Antibody Fv designs against a Bacillota spore coat protein

Target, a spore coat protein from Bacillota (residues written without a prefix): MQFTQKEKMYLQDALGQERLCVTKYTNFANQVRDPEVSTLLRNIANREQQHVDTIVNLFQQAGLQVPQQ

Starting Fv (heavy chain H: and light chain L:, each numbered sequentially): VH: QVQLVQSGGGVVQPRRSLRLSCAASGFSRDYPGMHWVRQAPGKGLEWVAVIFLASGQTYYADSVKGRFTVSRDNSKNTLYLQMNSLRAEDTSVYYCARQVFTLISDGGGYYYIDTWGQGTLVTVSS VL: QPVLTQPPSASGSPGQRVTISCSGSSSNIGVMNVNWYQQLPGTAPKLLIYSNSNRPSGVPDRFSGSKSGTSASLAISGLQSEDEAVYYCAARPPTAYMTWVFGGGTKLTVL

Here is the predicted structure of the unmutated complex.
Amino acid sequence: MQFTQKEKMYLQDALGQERLCVTKYTNFANQVRDPEVSTLLRNIANREQQHVDTIVNLFQQAGLQVPQQ
Amino acid sequence: QVQLVQSGGGVVQPRRSLRLSCAASGFSRDYPGMHWVRQAPGKGLEWVAVIFLASGQTYYADSVKGRFTVSRDNSKNTLYLQMNSLRAEDTSVYYCARQVFTLISDGGGYYYIDTWGQGTLVTVSS
Amino acid sequence: QPVLTQPPSASGSPGQRVTISCSGSSSNIGVMNVNWYQQLPGTAPKLLIYSNSNRPSGVPDRFSGSKSGTSASLAISGLQSEDEAVYYCAARPPTAYMTWVFGGGTKLTVL
């Protein structure tokens, strides 16, 4: 599997945005007092983590260095 | 049948070197990565290192960084762990373990370790 | 780097149900995909549950995984003497996607 330069840029941007979502929803969940709402926000963060893992795997399948955080 | 067969362990003195081998058989080379995980006597599992097969990228736990190196031969069927500057705290059973990736229908995915080698004991003693 | 915390031991009688918990040091276990491994005495670990609740082929349905709030759980129903083992939870940290973290392990005794 190979990507064009532009496709690499799109995947790097998507990876950065998905990581940001994981961080934001995790932070929101840690600050919310209602345990049911906190659990829902952690579930959302877990979903975004699964998207991160898919994009990481695309980089790895292409033999590319995965951008750090 | 997927199998990971390990060899190369033994008793060594501190500050010496040892190389562990992990031979993969019964499966293709279409999995993303291979890990080393160790277990000190009577203790739990500790992640050590990974190599990703397509990229050749390696990552190490801080406890072994600079001393241990993961490599593979050109056939990509055998994985090595080169352990240099060994210390008493490196005494463990060392496992190699296969990491796979599963994509789910909505575009999410998971990595997980699905197969482990039988383990190789390394004892570091004076 | 998150720490995964498990009780060091658990016990039950044959036929009973036992639950083993796994929690994260920063209350973020809910963000992670949790795997469970069984290690029988003198053997390598074996995959029991992946991605919170999925059973691989060959694992009996009396083993189940779940994740609720800030903890993950492994449940073993219909406890049998061969279930006596050490059970580990494991997860990849959310920001350190290249590594694995293991819980300390729970030694299950069948009475």

All structures and binding outcomes described here were computed predictions, and none was measured.

1. The first mutant combined H:A54L in CDR-H2 with H:G108H in CDR-H3, and came out far behind the starting design in the prediction. H:A54 had sat at the edge of contact with Q60 and G63, where a target helix ended in a loop, while H:G108 had grazed Q50, H51 and T54 farther back along that helix. The mutant could not be placed reliably on the target, so there were no new contacts to interpret and neither swap could be singled out. The starting design remained the template, the running best on which each new mutant was built.

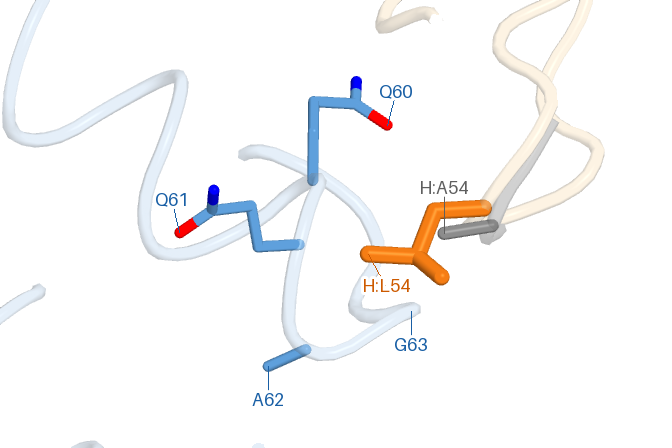
H:A54L laid onto the starting pose beside Q60, Q61, A62 and G63, with the old side chain in gray, the new one in orange and target residues in blue. In every panel, a dashed line is a polar contact in that particular model; only those that persist from model to model count as bonds in the text.

2. With H:L53P and H:A54K, both in CDR-H2, predicted binding was stronger. Where the alanine had hardly reached the target, H:K54 lay against Q61 and G63 and hydrogen-bonded to the Q61 backbone. Carbonyls at the C-terminal end of a helix lack their usual partners, so a long, positively charged donor plausibly suited this spot. Position H:53 made no consistent contact as leucine or proline, although the proline may have stiffened the loop and cannot be denied a share of the gain. Nearby, H:S55 picked up L64, while L:Y97 lost V56. Both swaps went into the template.

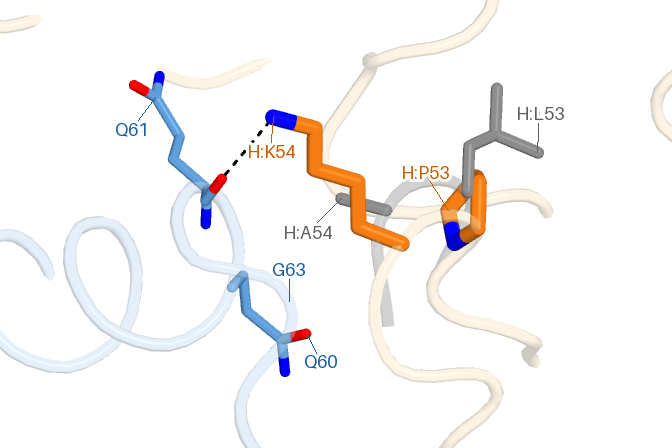
H:A54K and H:L53P with target residues Q60, Q61 and G63.

3. H:G107Y and H:G108S, adjacent swaps in CDR-H3, left the prediction essentially unchanged. H:Y107 kept the glycine's backbone hydrogen bond to T54, which needed no particular side chain. The hydroxyl of H:S108 found H51, and L:N28 gained a hydrogen bond to R42. Against that, the salt bridge from H:D106 to R47 disappeared, as did the main-chain hydrogen bond between H:G109 and Q50. The loop seemed to have traded one set of polar contacts for another, and the template was kept.

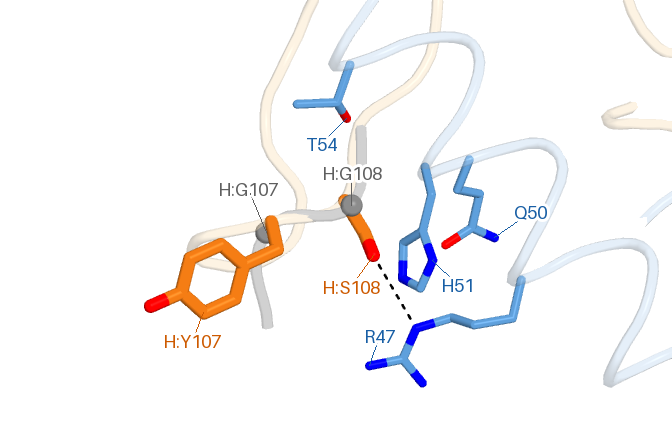
H:G108S and H:G107Y with target residues R47, Q50, H51 and T54.

4. The mutant carrying H:F52V in CDR-H2 and H:F101L in CDR-H3 fell far behind in the prediction. H:V52 still touched Q60, but H:L101 covered only D53 and N57, whereas the phenylalanine had also rested on T54. H:Y111 lost its packing against N57 and H:S55 let go of L64, and new contacts from H:Y110 to Q50 and L:M98 to Q60 did not compensate. A flat ring can spread over neighboring helical turns more fully than a branched aliphatic group, which may explain the loss. Since both rings were removed together, their shares were unknown. Neither swap was retained.

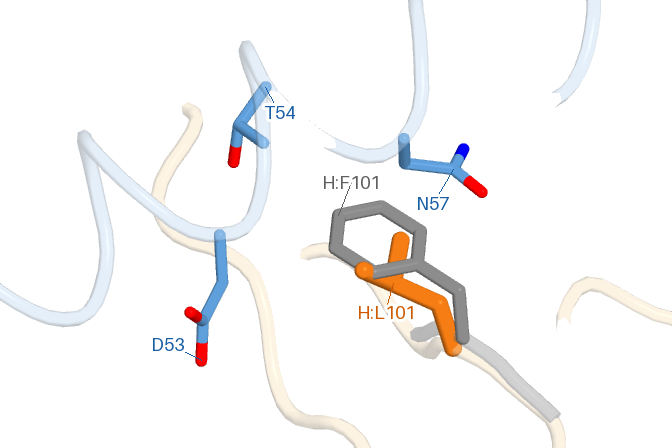
H:F101L with target residues D53, T54 and N57.

5. Pairing H:G108Q with L:S27K in CDR-L1 gave about the same predicted binding as the template. The glutamine reached out to lie against R47 and Q50, which the glycine could not do, and L:K27 preserved the serine's backbone hydrogen bond to R42. As in mutant 3, however, the H:D106 salt bridge and the main-chain bond from H:G109 to Q50 were lost. A polar side chain at H:108 apparently could be accommodated, but at the price of neighboring contacts. The template did not change.

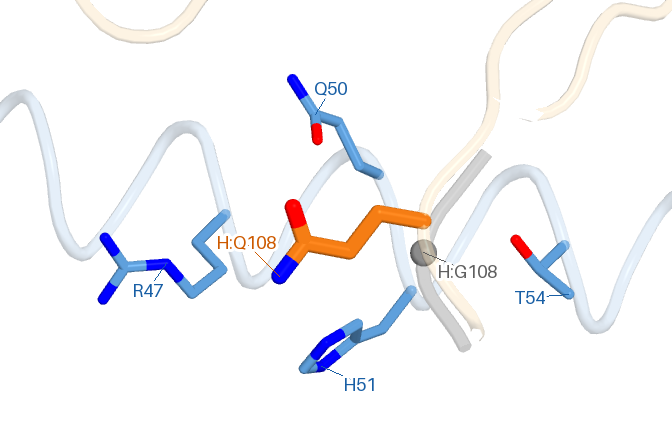
H:G108Q with target residues R47, Q50, H51 and T54.

6. Predicted binding was much weaker with H:D106G in CDR-H3 and L:N33G in CDR-L1. The aspartate had paired with R47, and the asparagine had hydrogen-bonded to N46 and Q50. The glycines merely brushed H51 and N46, respectively, the Fv shifted on the target, and L:S27 lost its bond to R42. Mutants 3 and 5 had given up the same salt bridge without a net penalty, so suspicion fell on the missing L:N33 amide or on the extra flexibility of the glycines. This mutant could not separate those explanations, and it was set aside.

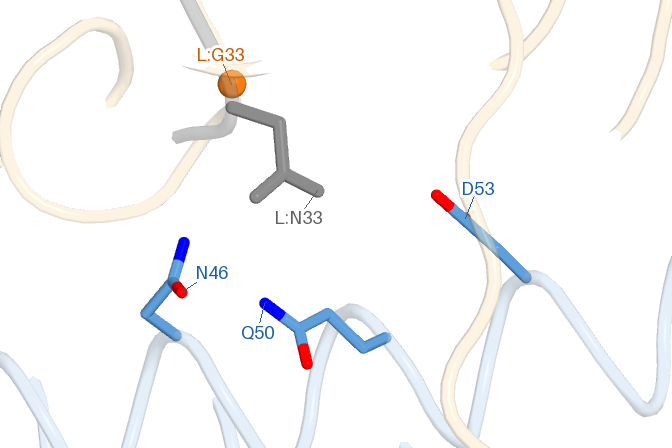
L:N33G with target residues N46, Q50 and D53.

7. Next came H:F101P with L:G30R in CDR-L1, a pair that ended up far behind the template in the prediction. No dependable pose emerged. Proline removed the ring that had covered D53, T54 and N57 and would also have constrained the CDR-H3 backbone. The arginine replaced a glycine lying just at the reach of R42 and N46, potentially putting like charges close together. Either change could have been disruptive, but without a pose both ideas remained conjecture. The template stood.

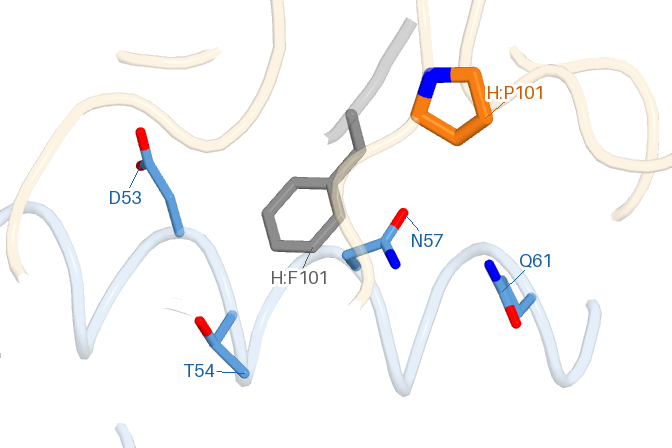
H:F101P laid onto the template's pose beside D53, T54, N57 and Q61.

8. H:K54N together with L:V31W made predicted binding much weaker. The shorter asparagine bonded to the backbone of Q60 instead of Q61 and gave up the lysine's packing on Q61 and G63. In CDR-L1, the valine had nestled against T26 and A45 while its backbone bonded to N46. Tryptophan lay against A45 and N46 but lost both T26 and that hydrogen bond, as though it were too bulky to let the loop sit close. L:S27 also lost R42, while L:Y97 picked up Q69. With damage at both ends of the interface, neither swap could take the whole blame, and both were dropped.

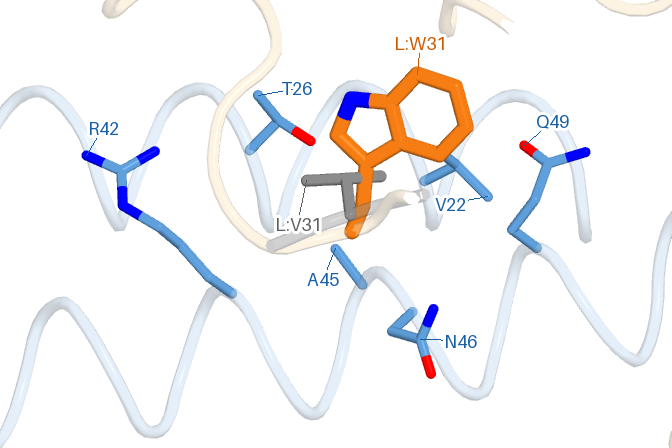
L:V31W with target residues V22, T26, R42, A45, N46 and Q49.

9. The chemically conservative swaps H:F101Y and L:V31L put the mutant far behind in the prediction. H:Y101 retained the packing on D53, T54 and N57 and added a hydrogen bond to T54. Yet the backbone bonds from H:G107 and H:G109 to T54 vanished, along with that from H:G109 to Q50, suggesting that the hydroxyl had displaced the loop from its partner. L:L31, meanwhile, held no lasting contact, consistent again with a site that preferred compact valine. Peripheral gains at Q65, R42 and V56 did not make up for these losses, and the template was retained.

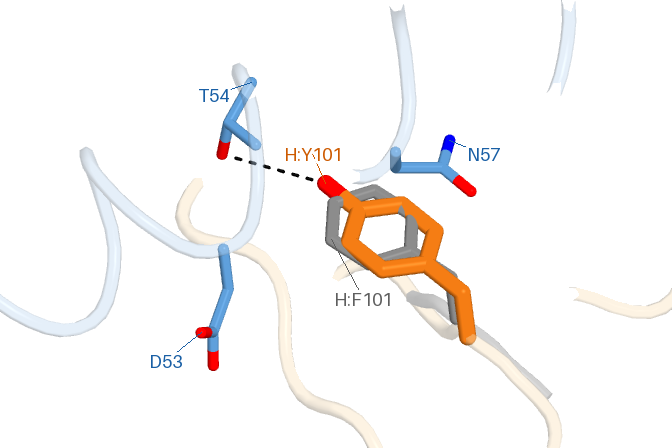
H:F101Y with target residues D53, T54 and N57.

10. With H:Y31S in CDR-H1 and L:P94L in CDR-L3, predicted binding was much stronger. The proline had only skimmed Q49, whereas L:L94 reached V22, giving a hydrophobic side chain a hydrophobic partner. The light chain's contacts rearranged as well: L:S26 bonded to N30, L:M32 settled against Q49 and L:Y97 against V52, while the contacts of L:S27 with R42, L:V31 with T26 and L:N33 with Q50 were lost. Neither residue at H:31 engaged the target consistently. The leucine was therefore the more visible explanation, though an indirect effect of removing the tyrosine was not excluded. This mutant became the template.

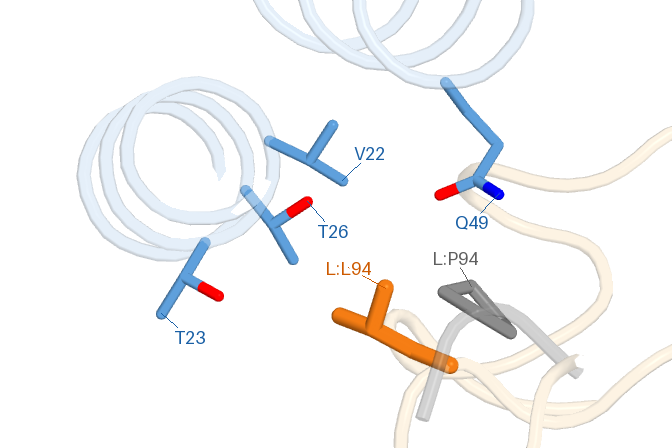
L:P94L with target residues V22, T23, T26 and Q49.

11. A mutant with H:Y110F in CDR-H3 and L:Y97P in CDR-L3 came out level with the new template in the prediction. Position H:110 only grazed D53, with or without its hydroxyl. More surprisingly, L:Y97 had packed against R19, V52 and V56, and the proline kept none of this. The contacts did not explain why that cost so little, but the result suggested that the tyrosine was less important than it looked. The swaps were not carried forward.

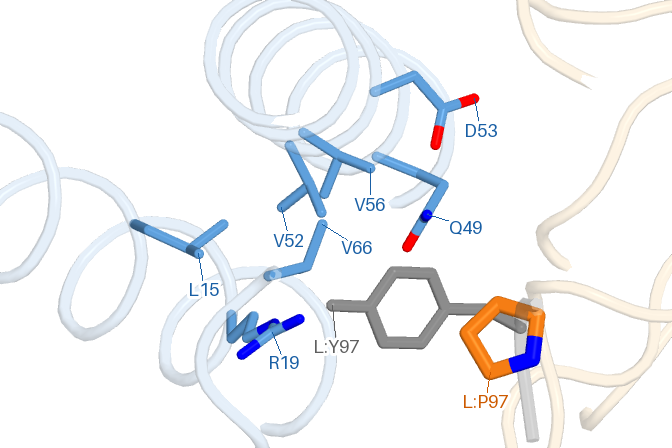
L:Y97P with target residues L15, R19, Q49, V52, D53, V56 and V66.

12. H:R29F in CDR-H1, combined with L:M32F in CDR-L1, came out ahead in the prediction. L:F32 packed against Q49 as the methionine had, perhaps offering the glutamine a broader and more rigid surface. H:29 stayed out of regular contact, but the heavy chain around it gained ground: the H:S31 backbone bonded to Q61, H:F52 reached V66 and H:P53 met Q60. The contacts of H:S55 with L64, L:V31 with A45 and L:Y97 with R19 were lost. The benefit could thus have come from the ring on Q49, from a resettling of the heavy-chain loops, or from both. The template took on both swaps.

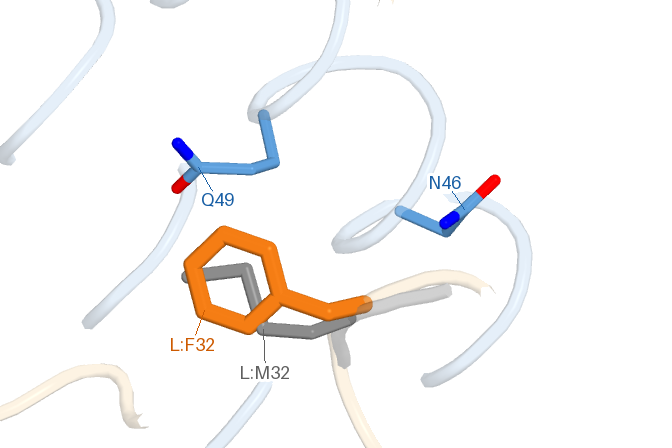
L:M32F with target residues N46 and Q49.

13. Trimming two side chains with H:S55A and L:F32A made predicted binding much weaker. H:A55 still rested on G63 as the serine had, and H:K54 regained contact with that glycine. The conspicuous change was in the light chain, where L:A32 only brushed N46 and both it and L:V31 were now off Q49. Uncovering Q49 was the likelier cause, although the serine hydroxyl might have helped shape CDR-H2. The template stayed as it was.

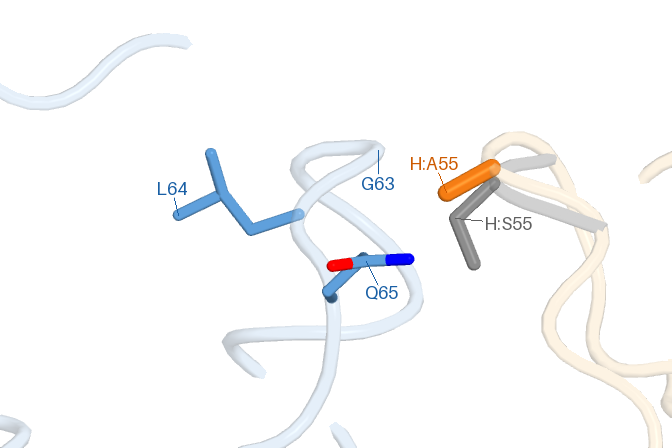
H:S55A with target residues G63, L64 and Q65.

14. The CDR-H3 swaps H:T102R and H:I104L made no appreciable difference to predicted binding. Neither threonine nor arginine at H:102 held on to the target. H:I104 had been at the margin of Q50, and leucine was similarly marginal to R47 and Q50. Both positions appeared to lie outside the working surface of the loop, and neither swap was adopted.

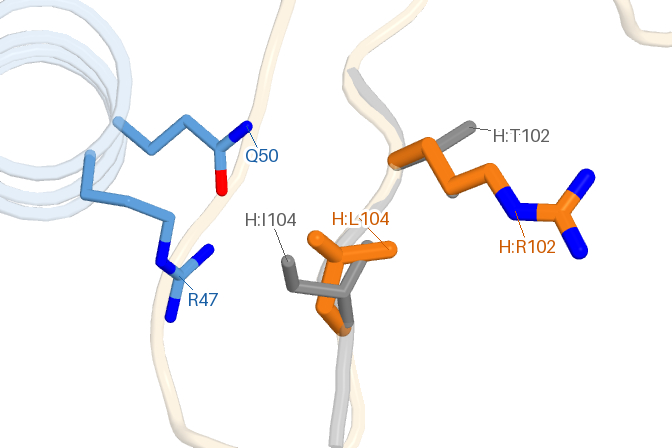
H:I104L and H:T102R with target residues R47 and Q50.

15. When L:F32K was combined with L:Y97P, the mutant came out behind in the prediction. Lysine still packed against Q49 and even hydrogen-bonded to it, but neighboring L:V31 lost T26 and Q49 while regaining A45. The proline gave up the tyrosine's contact with Q68, and new packing by H:I104 on Q50 and H:Y111 on Q60 did not restore the balance. Since L:Y97P had been tolerated in mutant 11, the lysine was the likelier liability. Its hydrogen bond may not have repaid the cost of partly burying a charge. The template was kept.

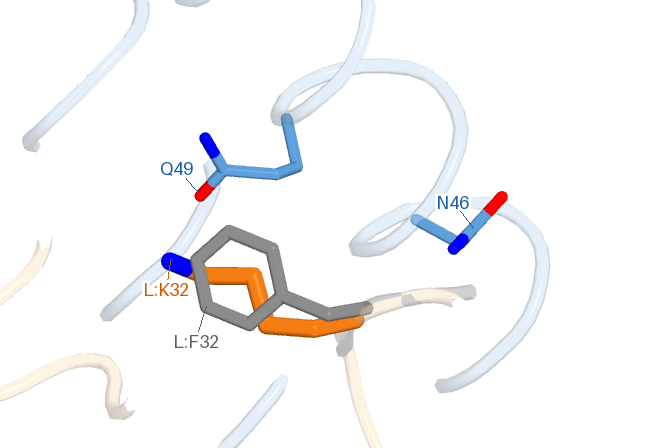
L:F32K with target residues N46 and Q49.

16. L:Y97P with L:T99V, both in CDR-L3, ran about even with the template in the prediction. The proline again lost Q68 and only skirted Q69, and L:99 made no stable contact as threonine or valine. This supported the view that L:Y97 was dispensable and that L:F32K had caused the decline in mutant 15. Neither swap was carried forward.

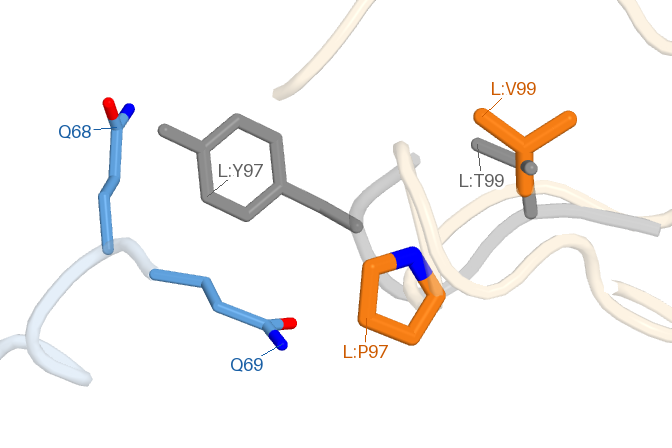
L:Y97P and L:T99V with target residues Q68 and Q69.

The best design overall was mutant 12, carrying H:R29F, H:Y31S, H:L53P, H:A54K, L:M32F and L:P94L. It came out far ahead of the start in the prediction, with a confidently modelled interface.

Final sequence: VH: QVQLVQSGGGVVQPRRSLRLSCAASGFSFDSPGMHWVRQAPGKGLEWVAVIFPKSGQTYYADSVKGRFTVSRDNSKNTLYLQMNSLRAEDTSVYYCARQVFTLISDGGGYYYIDTWGQGTLVTVSS VL: QPVLTQPPSASGSPGQRVTISCSGSSSNIGVFNVNWYQQLPGTAPKLLIYSNSNRPSGVPDRFSGSKSGTSASLAISGLQSEDEAVYYCAARPLTAYMTWVFGGGTKLTVL

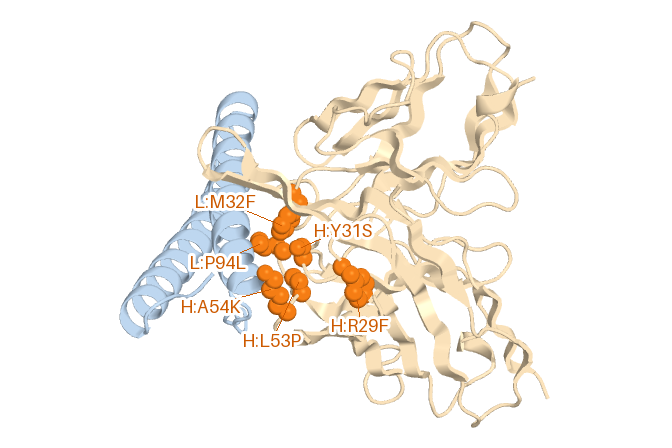
The final complex, with the target in pale blue, the binder in pale orange and the side chains that differ from the start as orange spheres.

The predictions favored a binder that followed the largely polar helix from N46 to Q61 with close packing and backbone hydrogen bonds. In the middle, that meant phenylalanine at H:101 over D53, T54 and N57, tyrosine at H:111 bonding to N57 and Q60, and the backbone of H:107 and H:109 left free to reach T54. L:R92 and H:D106 supplied charged partners for D53 and R47, although the former was never varied and the latter salt bridge could be traded away. At the helix end, the favored arrangement was an aromatic H:52 against Q60 and V66 and a long donor, H:K54, at the Q61 backbone. On the light-chain side it was a compact valine at L:31, a large nonpolar residue at L:32 over Q49, an amide at L:33 for N46, and leucine at L:94 against V22.

Because the swaps came in pairs, these preferences were inferences. The changes to avoid were those seen in mutants with weaker predicted binding: enlarging L:V31, shrinking or charging L:F32, shortening H:K54, stripping the L:N33 side chain, shrinking H:F52 and replacing H:F101, even with tyrosine. The swaps tried at H:102, H:104, H:110, L:97 and L:99 appeared to matter little, and an added hydrogen bond brought no predicted benefit when the mutant lost established contacts nearby.